# A minibinder on the strands of a PaaI family thioesterase

The starting design was a 91-residue minibinder set against a PaaI family thioesterase from Pseudomonadota.

Target sequence: AARAAPVVTSEYKINYLRPAIGEMLIARAECLSRGRQQAVVRCDVFVLKDGEEKLCAVAQGTIARMGEGS

Starting binder: MSEGVELRPPIKAKKKVEVRFPMKGGEPDVAKIIVAIMYSILTLFMYKKDESYRLYLDSMKANAKKHAKENGISEEEVDEAFKLAEEYFSQ

In silico complex, binder last:
């Protein structure tokens, strides 16, 4: 049987809103939609400085499975 | 009350996977690296139970740790991020 290893690809677009300068970065991600073949994921990054969080990057993309072996 | 409207909680309030990465030395533009790590972690978690993906997932985890090290993010921080993602998707 042609048992090729399946692969997963991730493609996303990221926009930078401000420099990530601070004491800590906080990434918050959620799955917006999930099916058998793909998932759409949002990921936002915040910088924490002086007790305040500011959004510094946003990303949205797709995680997709490929190469189904059966 | 036999109105057709009923107050009830939302079907499900979505939780976000939240990972914290302490800044060391103020490296410029690390947000790109953090996003790449988050997508790697989510990919690993989404397919972790699928044995047909195991070799791919092992390689992806190793690459995520390599990228984190190159950008001043400790393996400990990456491991914690994997645990948090696992908790998020295990509900």
């Amino acid at each position: 049987a042609a048992r090729a290893a399946p692969v997963v690809t991730s493609e996303y677009k990221i926009n930078y809103l401000r420099p990530a300068i601070g004491e800590m970065l906080i990434a918050r991600a959620e799955c917006l939609s999930r099916g058998r073949q793909q998932a759409v994921v949002r990921c936002d990054v915040f910088v924490l400085k002086d007790g305040e969080e500011k959004l510094c990057a946003v990303a949205q993309g797709t995680i997709a499975r490929m190469g189904e072996g059966s | 009350m036999s109105e057709g409207v009923e107050l009830r909680p939302p079907i499900k309030a979505k939780k976000k996977v939240e990972v914290r990465f302490p800044m060391k030395g103020g490296e410029p533009d690390v947000a790109k690296i953090i996003v790449a790590i988050m997508y790697s972690i989510l990919t690993l978690f989404m397919y972790k139970k699928d044995e047909s993906y195991r070799l791919y997932l092992d390689s992806m985890k190793a690459n995520a740790k390599k990228h984190a090290k190159e950008n001043g993010i400790s393996e400990e921080e990456v491991d914690e991020a994997f645990k948090l993602a696992e908790e998020y998707f295990s509900q």

All structures and effects on binding were estimated computationally, and none was measured. Residues below belong to the binder unless labelled as the target's.

The binder held on in two ways. Its first strand paired with a target strand, with V17, V19 and F21 making backbone hydrogen bonds to target A29, A27 and L25. Its first helix lay across the neighbouring strands, placing I34, V35, M38, Y39 and L42 on a mostly nonpolar face. Farther along, the second helix met target P6, V7 and V8. Each mutant was built on, and compared with, the best design so far, called the template.

## The paired strand and the first helix

E18L+E27Q+M38F gave a large predicted loss. In the template, E18 formed a salt bridge with target R28, M38 rested against target A27 and C43, and E27 only grazed the target. The mutant could not be placed with confidence, so its contacts were unknown. Losing the charge pair or forcing a rigid ring into the methionine's space could have been responsible.

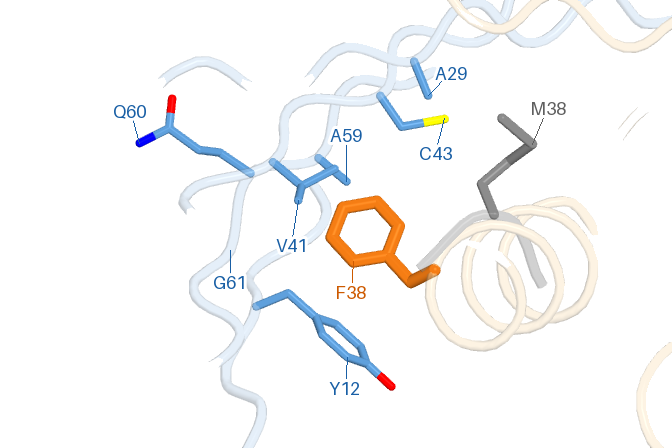
M38F near target A29, V41 and C43, with the old side chain in gray, the new one in orange and target residues in blue. The close-ups each come from a single predicted structure, whose polar contacts are dashed; a bond that most other predictions lack is treated as absent in the text.

V17A+E18F+V35I was predicted to bind far worse. It too removed the acid facing target R28, while shrinking a paired strand residue and enlarging V35, which had sat against target Y12, I14 and A59. No reliable pose emerged to show which change mattered.

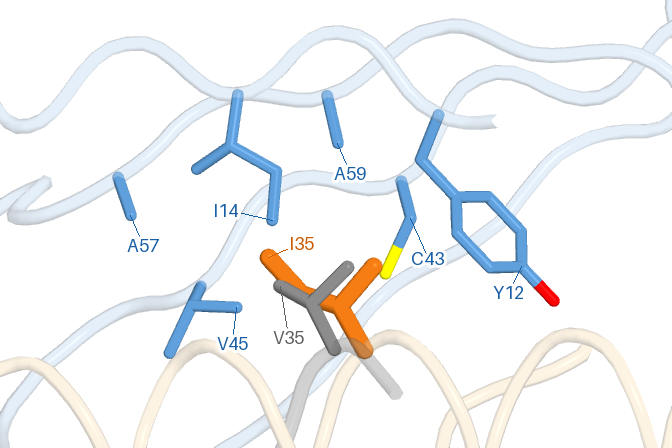
V35I beside target Y12, I14 and A59.

L42A+M46L was predicted to destabilize the complex. L42 had covered target V41, and M46 had reached target A39 and I63. Both replacements had less reach and may have left this nonpolar patch poorly covered, though the mutant's placement was too uncertain to tell.

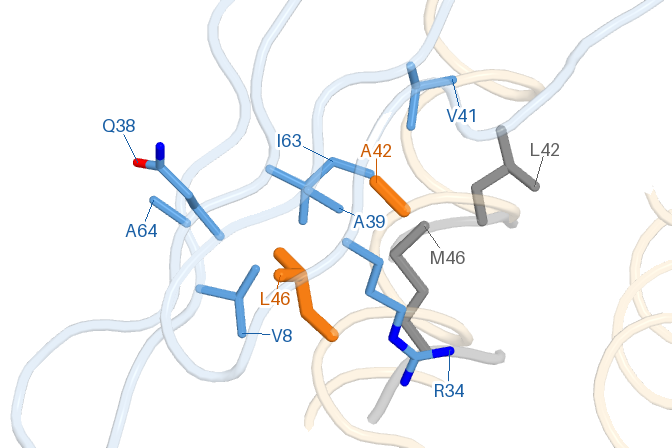
L42A+M46L laid onto the template's pose, near target A39, V41 and I63.

V17L+Y39F brought a large predicted gain and became the template. L17 kept the backbone pairing with target A29. Y39 had hydrogen-bonded to the backbone of target V41 and G61. F39 gave up those bonds and the contact with target I63, but stayed against target Y12, V41 and G61 and added target C43, A59 and Q60. Burying a hydroxyl means stripping away its water, so a plain ring may have suited this site better. The larger leucine could also have contributed.

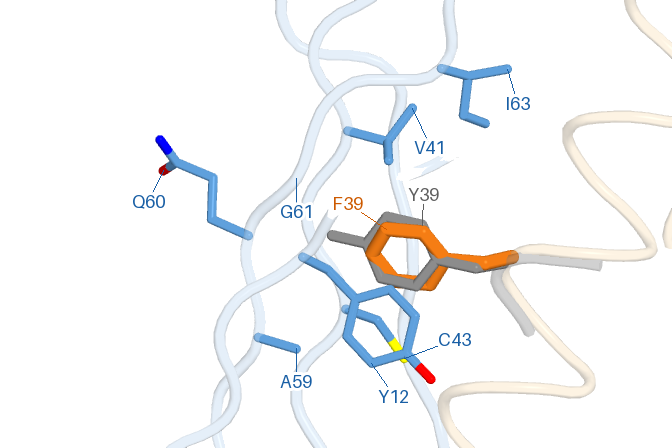
Y39F among target Y12, V41, C43, A59 and G61.

With E18Q+S52T, the design was predicted to bind worse. Q18 still lay against target I26 and R28, but a hydrogen bond replaced the salt bridge, and T52 lost the serine's contact with target P6. Other contacts shifted too, including the loss of a hydrogen bond from Y56 to the backbone of target V8. A neutral amide may have been a weaker partner for the arginine.

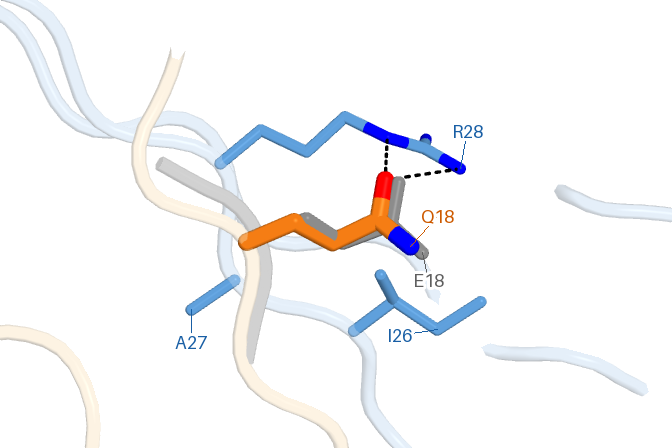
E18Q next to target I26 and R28.

A large predicted loss followed from R20L+I34N. R20 had lain over target M24 and I26, close to the like charge of target R28, and I34 had touched target L25. The mutant had no dependable pose. Any relief of charge repulsion was perhaps outweighed by putting a polar asparagine against a leucine.

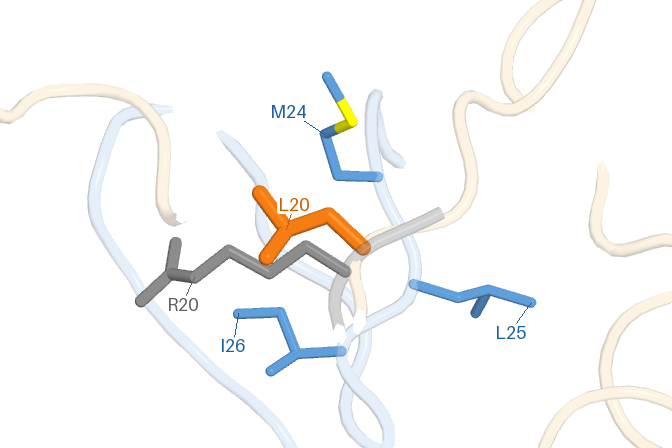
R20L alongside target M24, L25 and I26.

## The nonpolar face and its borders

V35M+Y47E registered a predicted loss. M35 reached more of the target, adding C43, V45, A57 and V58 there, although it left target Y12. E47 kept neither of the tyrosine's contacts with target V8 and R65, and formed no steady salt bridge with that arginine. The missing ring may have cost more than the methionine supplied.

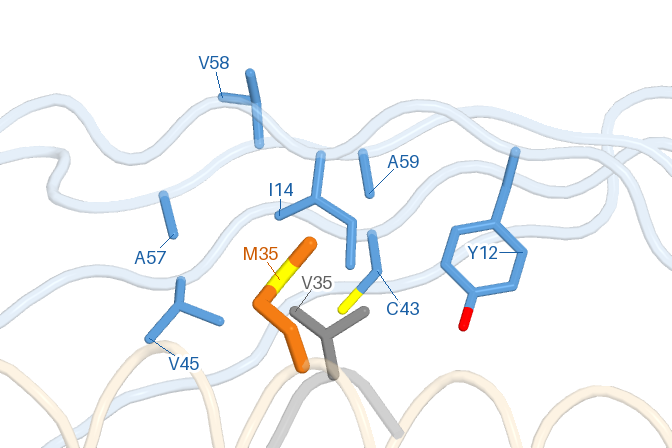
V35M among target I14, C43, V45, A57 and A59.

R20W+F21I+I34T was predicted to destabilize the complex greatly. W20 added a contact with target L48 and I21 preserved the backbone bond to target L25, but T34 no longer leaned on that leucine. The pose shifted, and the template's salt bridge between K16 and target E30 disappeared. As with asparagine, a polar residue at position 34 was a plausible cause, though it was not isolated.

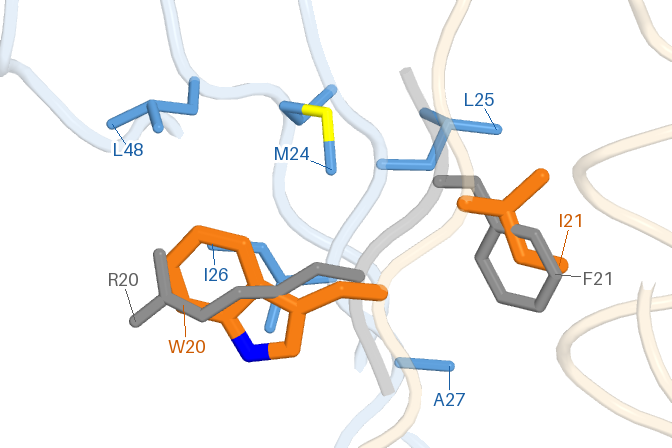
R20W and F21I with target M24, L25, I26 and L48.

For M38V+T43F+S52M, the predicted loss was large. V38 retained target C43 but no longer reached target A27. F43 added target R65 to the threonine's contacts, and M52 stayed on target P6. The K16 salt bridge was again absent. A gap at position 38 or excess bulk at 43 might have disturbed the seating of the helix.

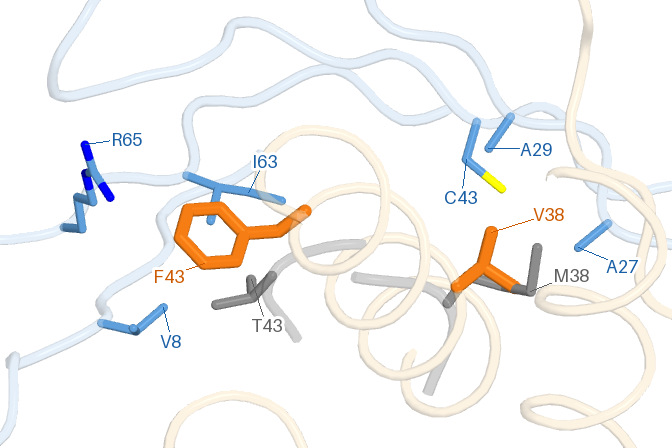
T43F and M38V with target V8, A27, C43, I63 and R65.

L42V+Y88A was predicted to bind worse. V42 still met target V41, while A88 lost the tyrosine's faint contact with target A29 and E30. Elsewhere, T43 and Y56 lost their hold on target V8. The changes at the mutated sites explained little, although valine generally favors a helix less than leucine does.

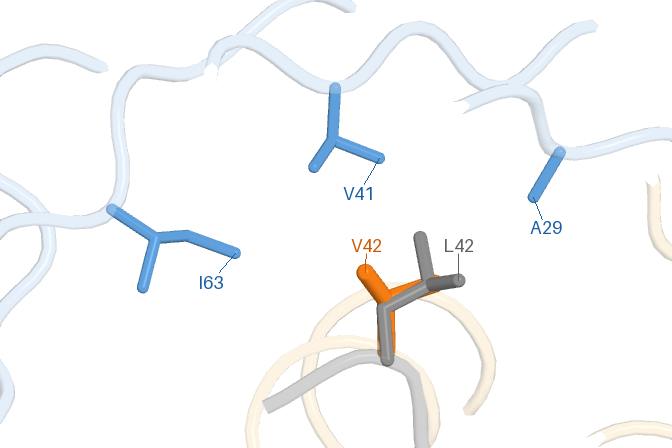
L42V near target A29, V41 and I63.

A31F+I34Y produced a large predicted loss. A31 had only brushed the target, whereas F31 pressed against a broad patch that included target Y16, L25, V45 and A57. Y34 remained on target L25. At the far end, Y53 and Y56 lost contacts with target P6 and V8, respectively. The added rings may have crowded the start of the helix at the expense of distant contacts.

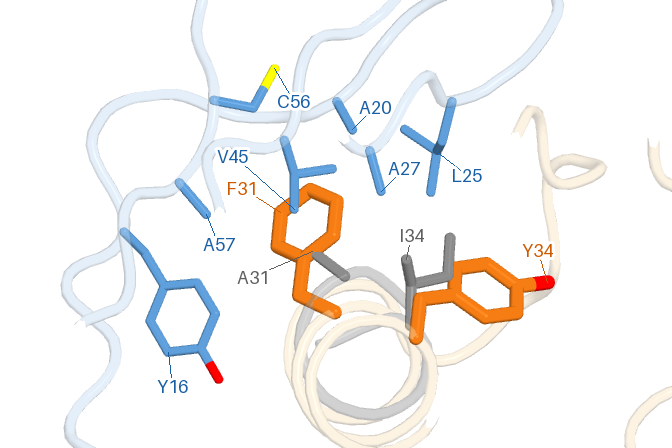
A31F and I34Y beside target Y16, L25, V45 and A57.

F21Y+F39M was predicted to bind much worse. Y21 maintained the backbone bond to target L25, but M39 made no lasting contact with the target, and the binder adopted a different pose. This suggested that the ring at position 39 helped locate the helix in a way that a flexible chain could not.

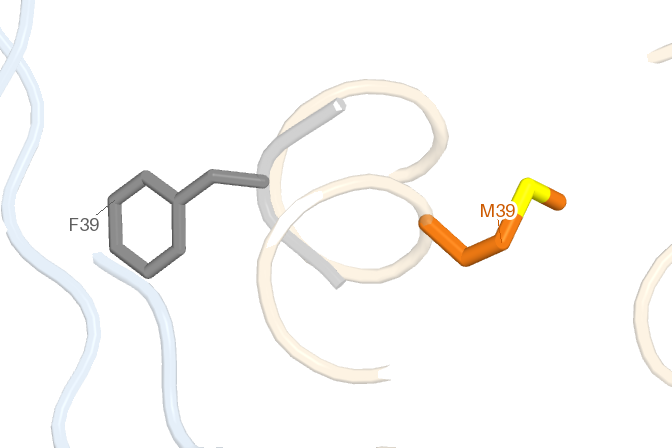
F39M with the old binder laid onto the new pose and no target residue close enough to draw.

## The loops, strand and helix flank

K16N+E18W+M23S led to a predicted loss. N16 and W18 still touched the target strand, and W18 also reached target F46, but the salt bridges to target E30 and R28 were gone. M23 had nestled against target G22 through L25 and made a backbone bond to target E23, whereas S23 merely skimmed that stretch. The extra aromatic surface apparently did not make up for these losses.

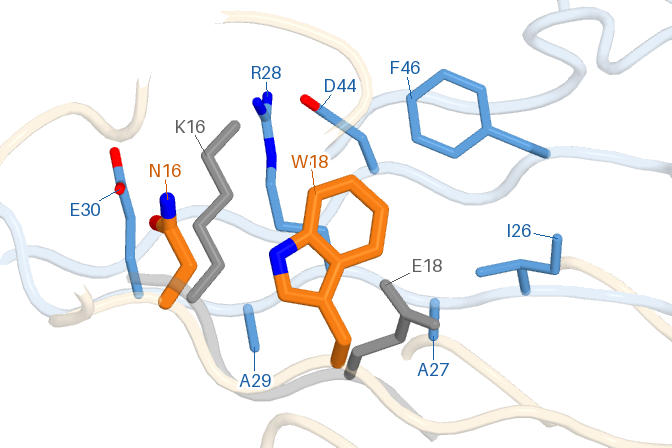
E18W and K16N near target I26, R28, E30 and F46.

R8N+A36R+T43A was predicted to stabilize the complex and was carried forward as the template. Position 8 had no steady target contact before or after, and position 36 only grazed target Y12 in either form. A43 kept target I63 and exchanged target V8 for V7. Nearby, Y47 gained hydrogen bonds to the backbone of target G35 and Q38, although M46 left target A39. The smaller residue at 43 may have let this end of the helix resettle, but no mutant separated it from its companions.

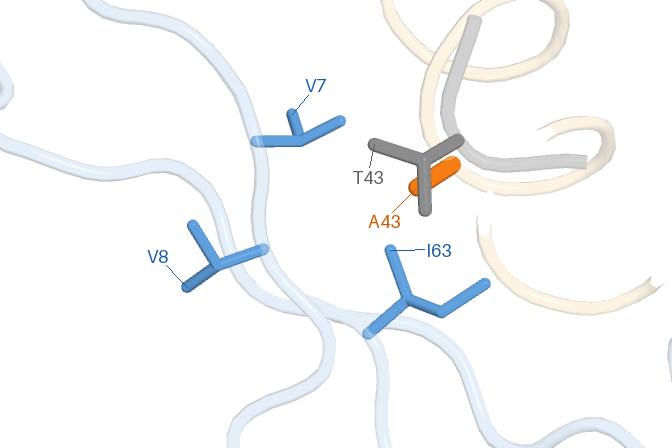
T43A beside target V7, V8 and I63.

Against the new template, L17V+K32D+M38F showed a large predicted loss. V17 kept its backbone pairing, yet neighbouring K16 lost its contact with target R28 and its salt bridge to target E30. D32 hydrogen-bonded to target Y16 but lacked the lysine's reach to target I14. F38 held target C43 and traded target A27 for A29. Both mutants carrying F38 had thus fared badly, though the reversal at position 17 could also have mattered.

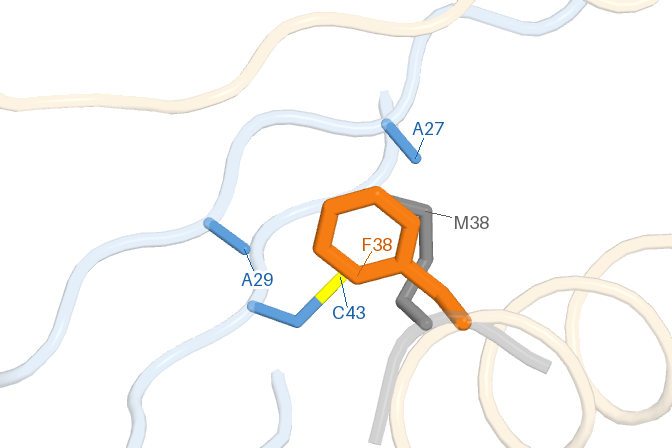
M38F against target A27, A29 and C43.

R20M+R36T+L42I was predicted to destabilize the complex markedly. M20 stayed over target M24 and I26 without the like charge near target R28, T36 still just brushed target Y12, and I42 remained on target V41. The contacts did not account for so large a loss. One possibility was that threonine and isoleucine, both branched close to the backbone, fitted the helix less well.

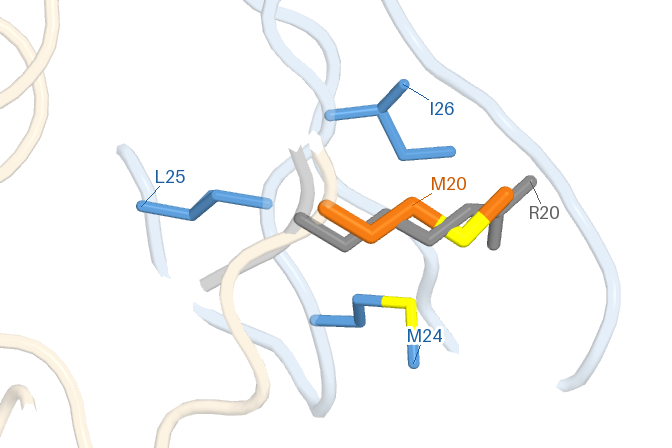
R20M over target M24, L25 and I26.

## The whole interface

The best design carried R8N+V17L+A36R+Y39F+T43A and was predicted to bind far better than the starting design.

Final binder: MSEGVELNPPIKAKKKLEVRFPMKGGEPDVAKIIVRIMFSILALFMYKKDESYRLYLDSMKANAKKHAKENGISEEEVDEAFKLAEEYFSQ

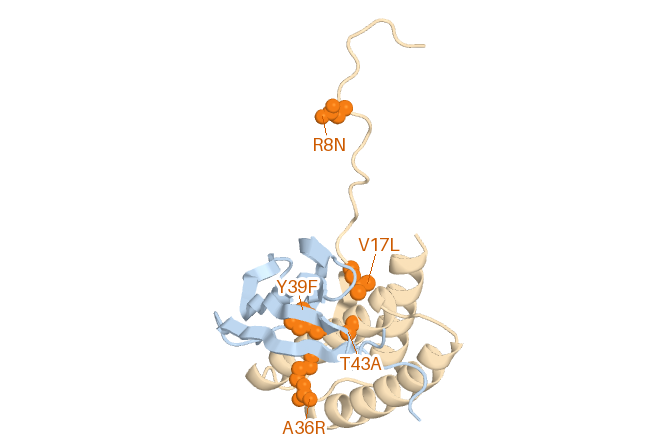
The final complex, with the target in pale blue, the binder in pale orange and side chains that differ from the start as orange spheres.

Because every mutant combined mutations, the preferences at single positions remained inferences. Along the strand, the predictions favored backbone pairing through L17, V19 and F21, extended by M23, with K16 and E18 supplying opposite charges to target E30 and R28. On the helix they favored a phenylalanine at 39 over target Y12, V41 and C43, surrounded by medium-sized nonpolar side chains at I34, V35, M38, L42 and M46. They also leaned toward small residues at 31 and 43 and a tyrosine at 47 beside target R65.

The predictions disfavored mutants that removed the strand's salt bridges, made position 34 polar, gave up the ring at 39, replaced L42, or put large rings at 31, 38 or 43. No mutant replacing R20 improved on its template, despite the nearby like charge. Overall, the modelled complexes favored a paired strand with complementary charges and a closely fitted nonpolar helix face over added bulk.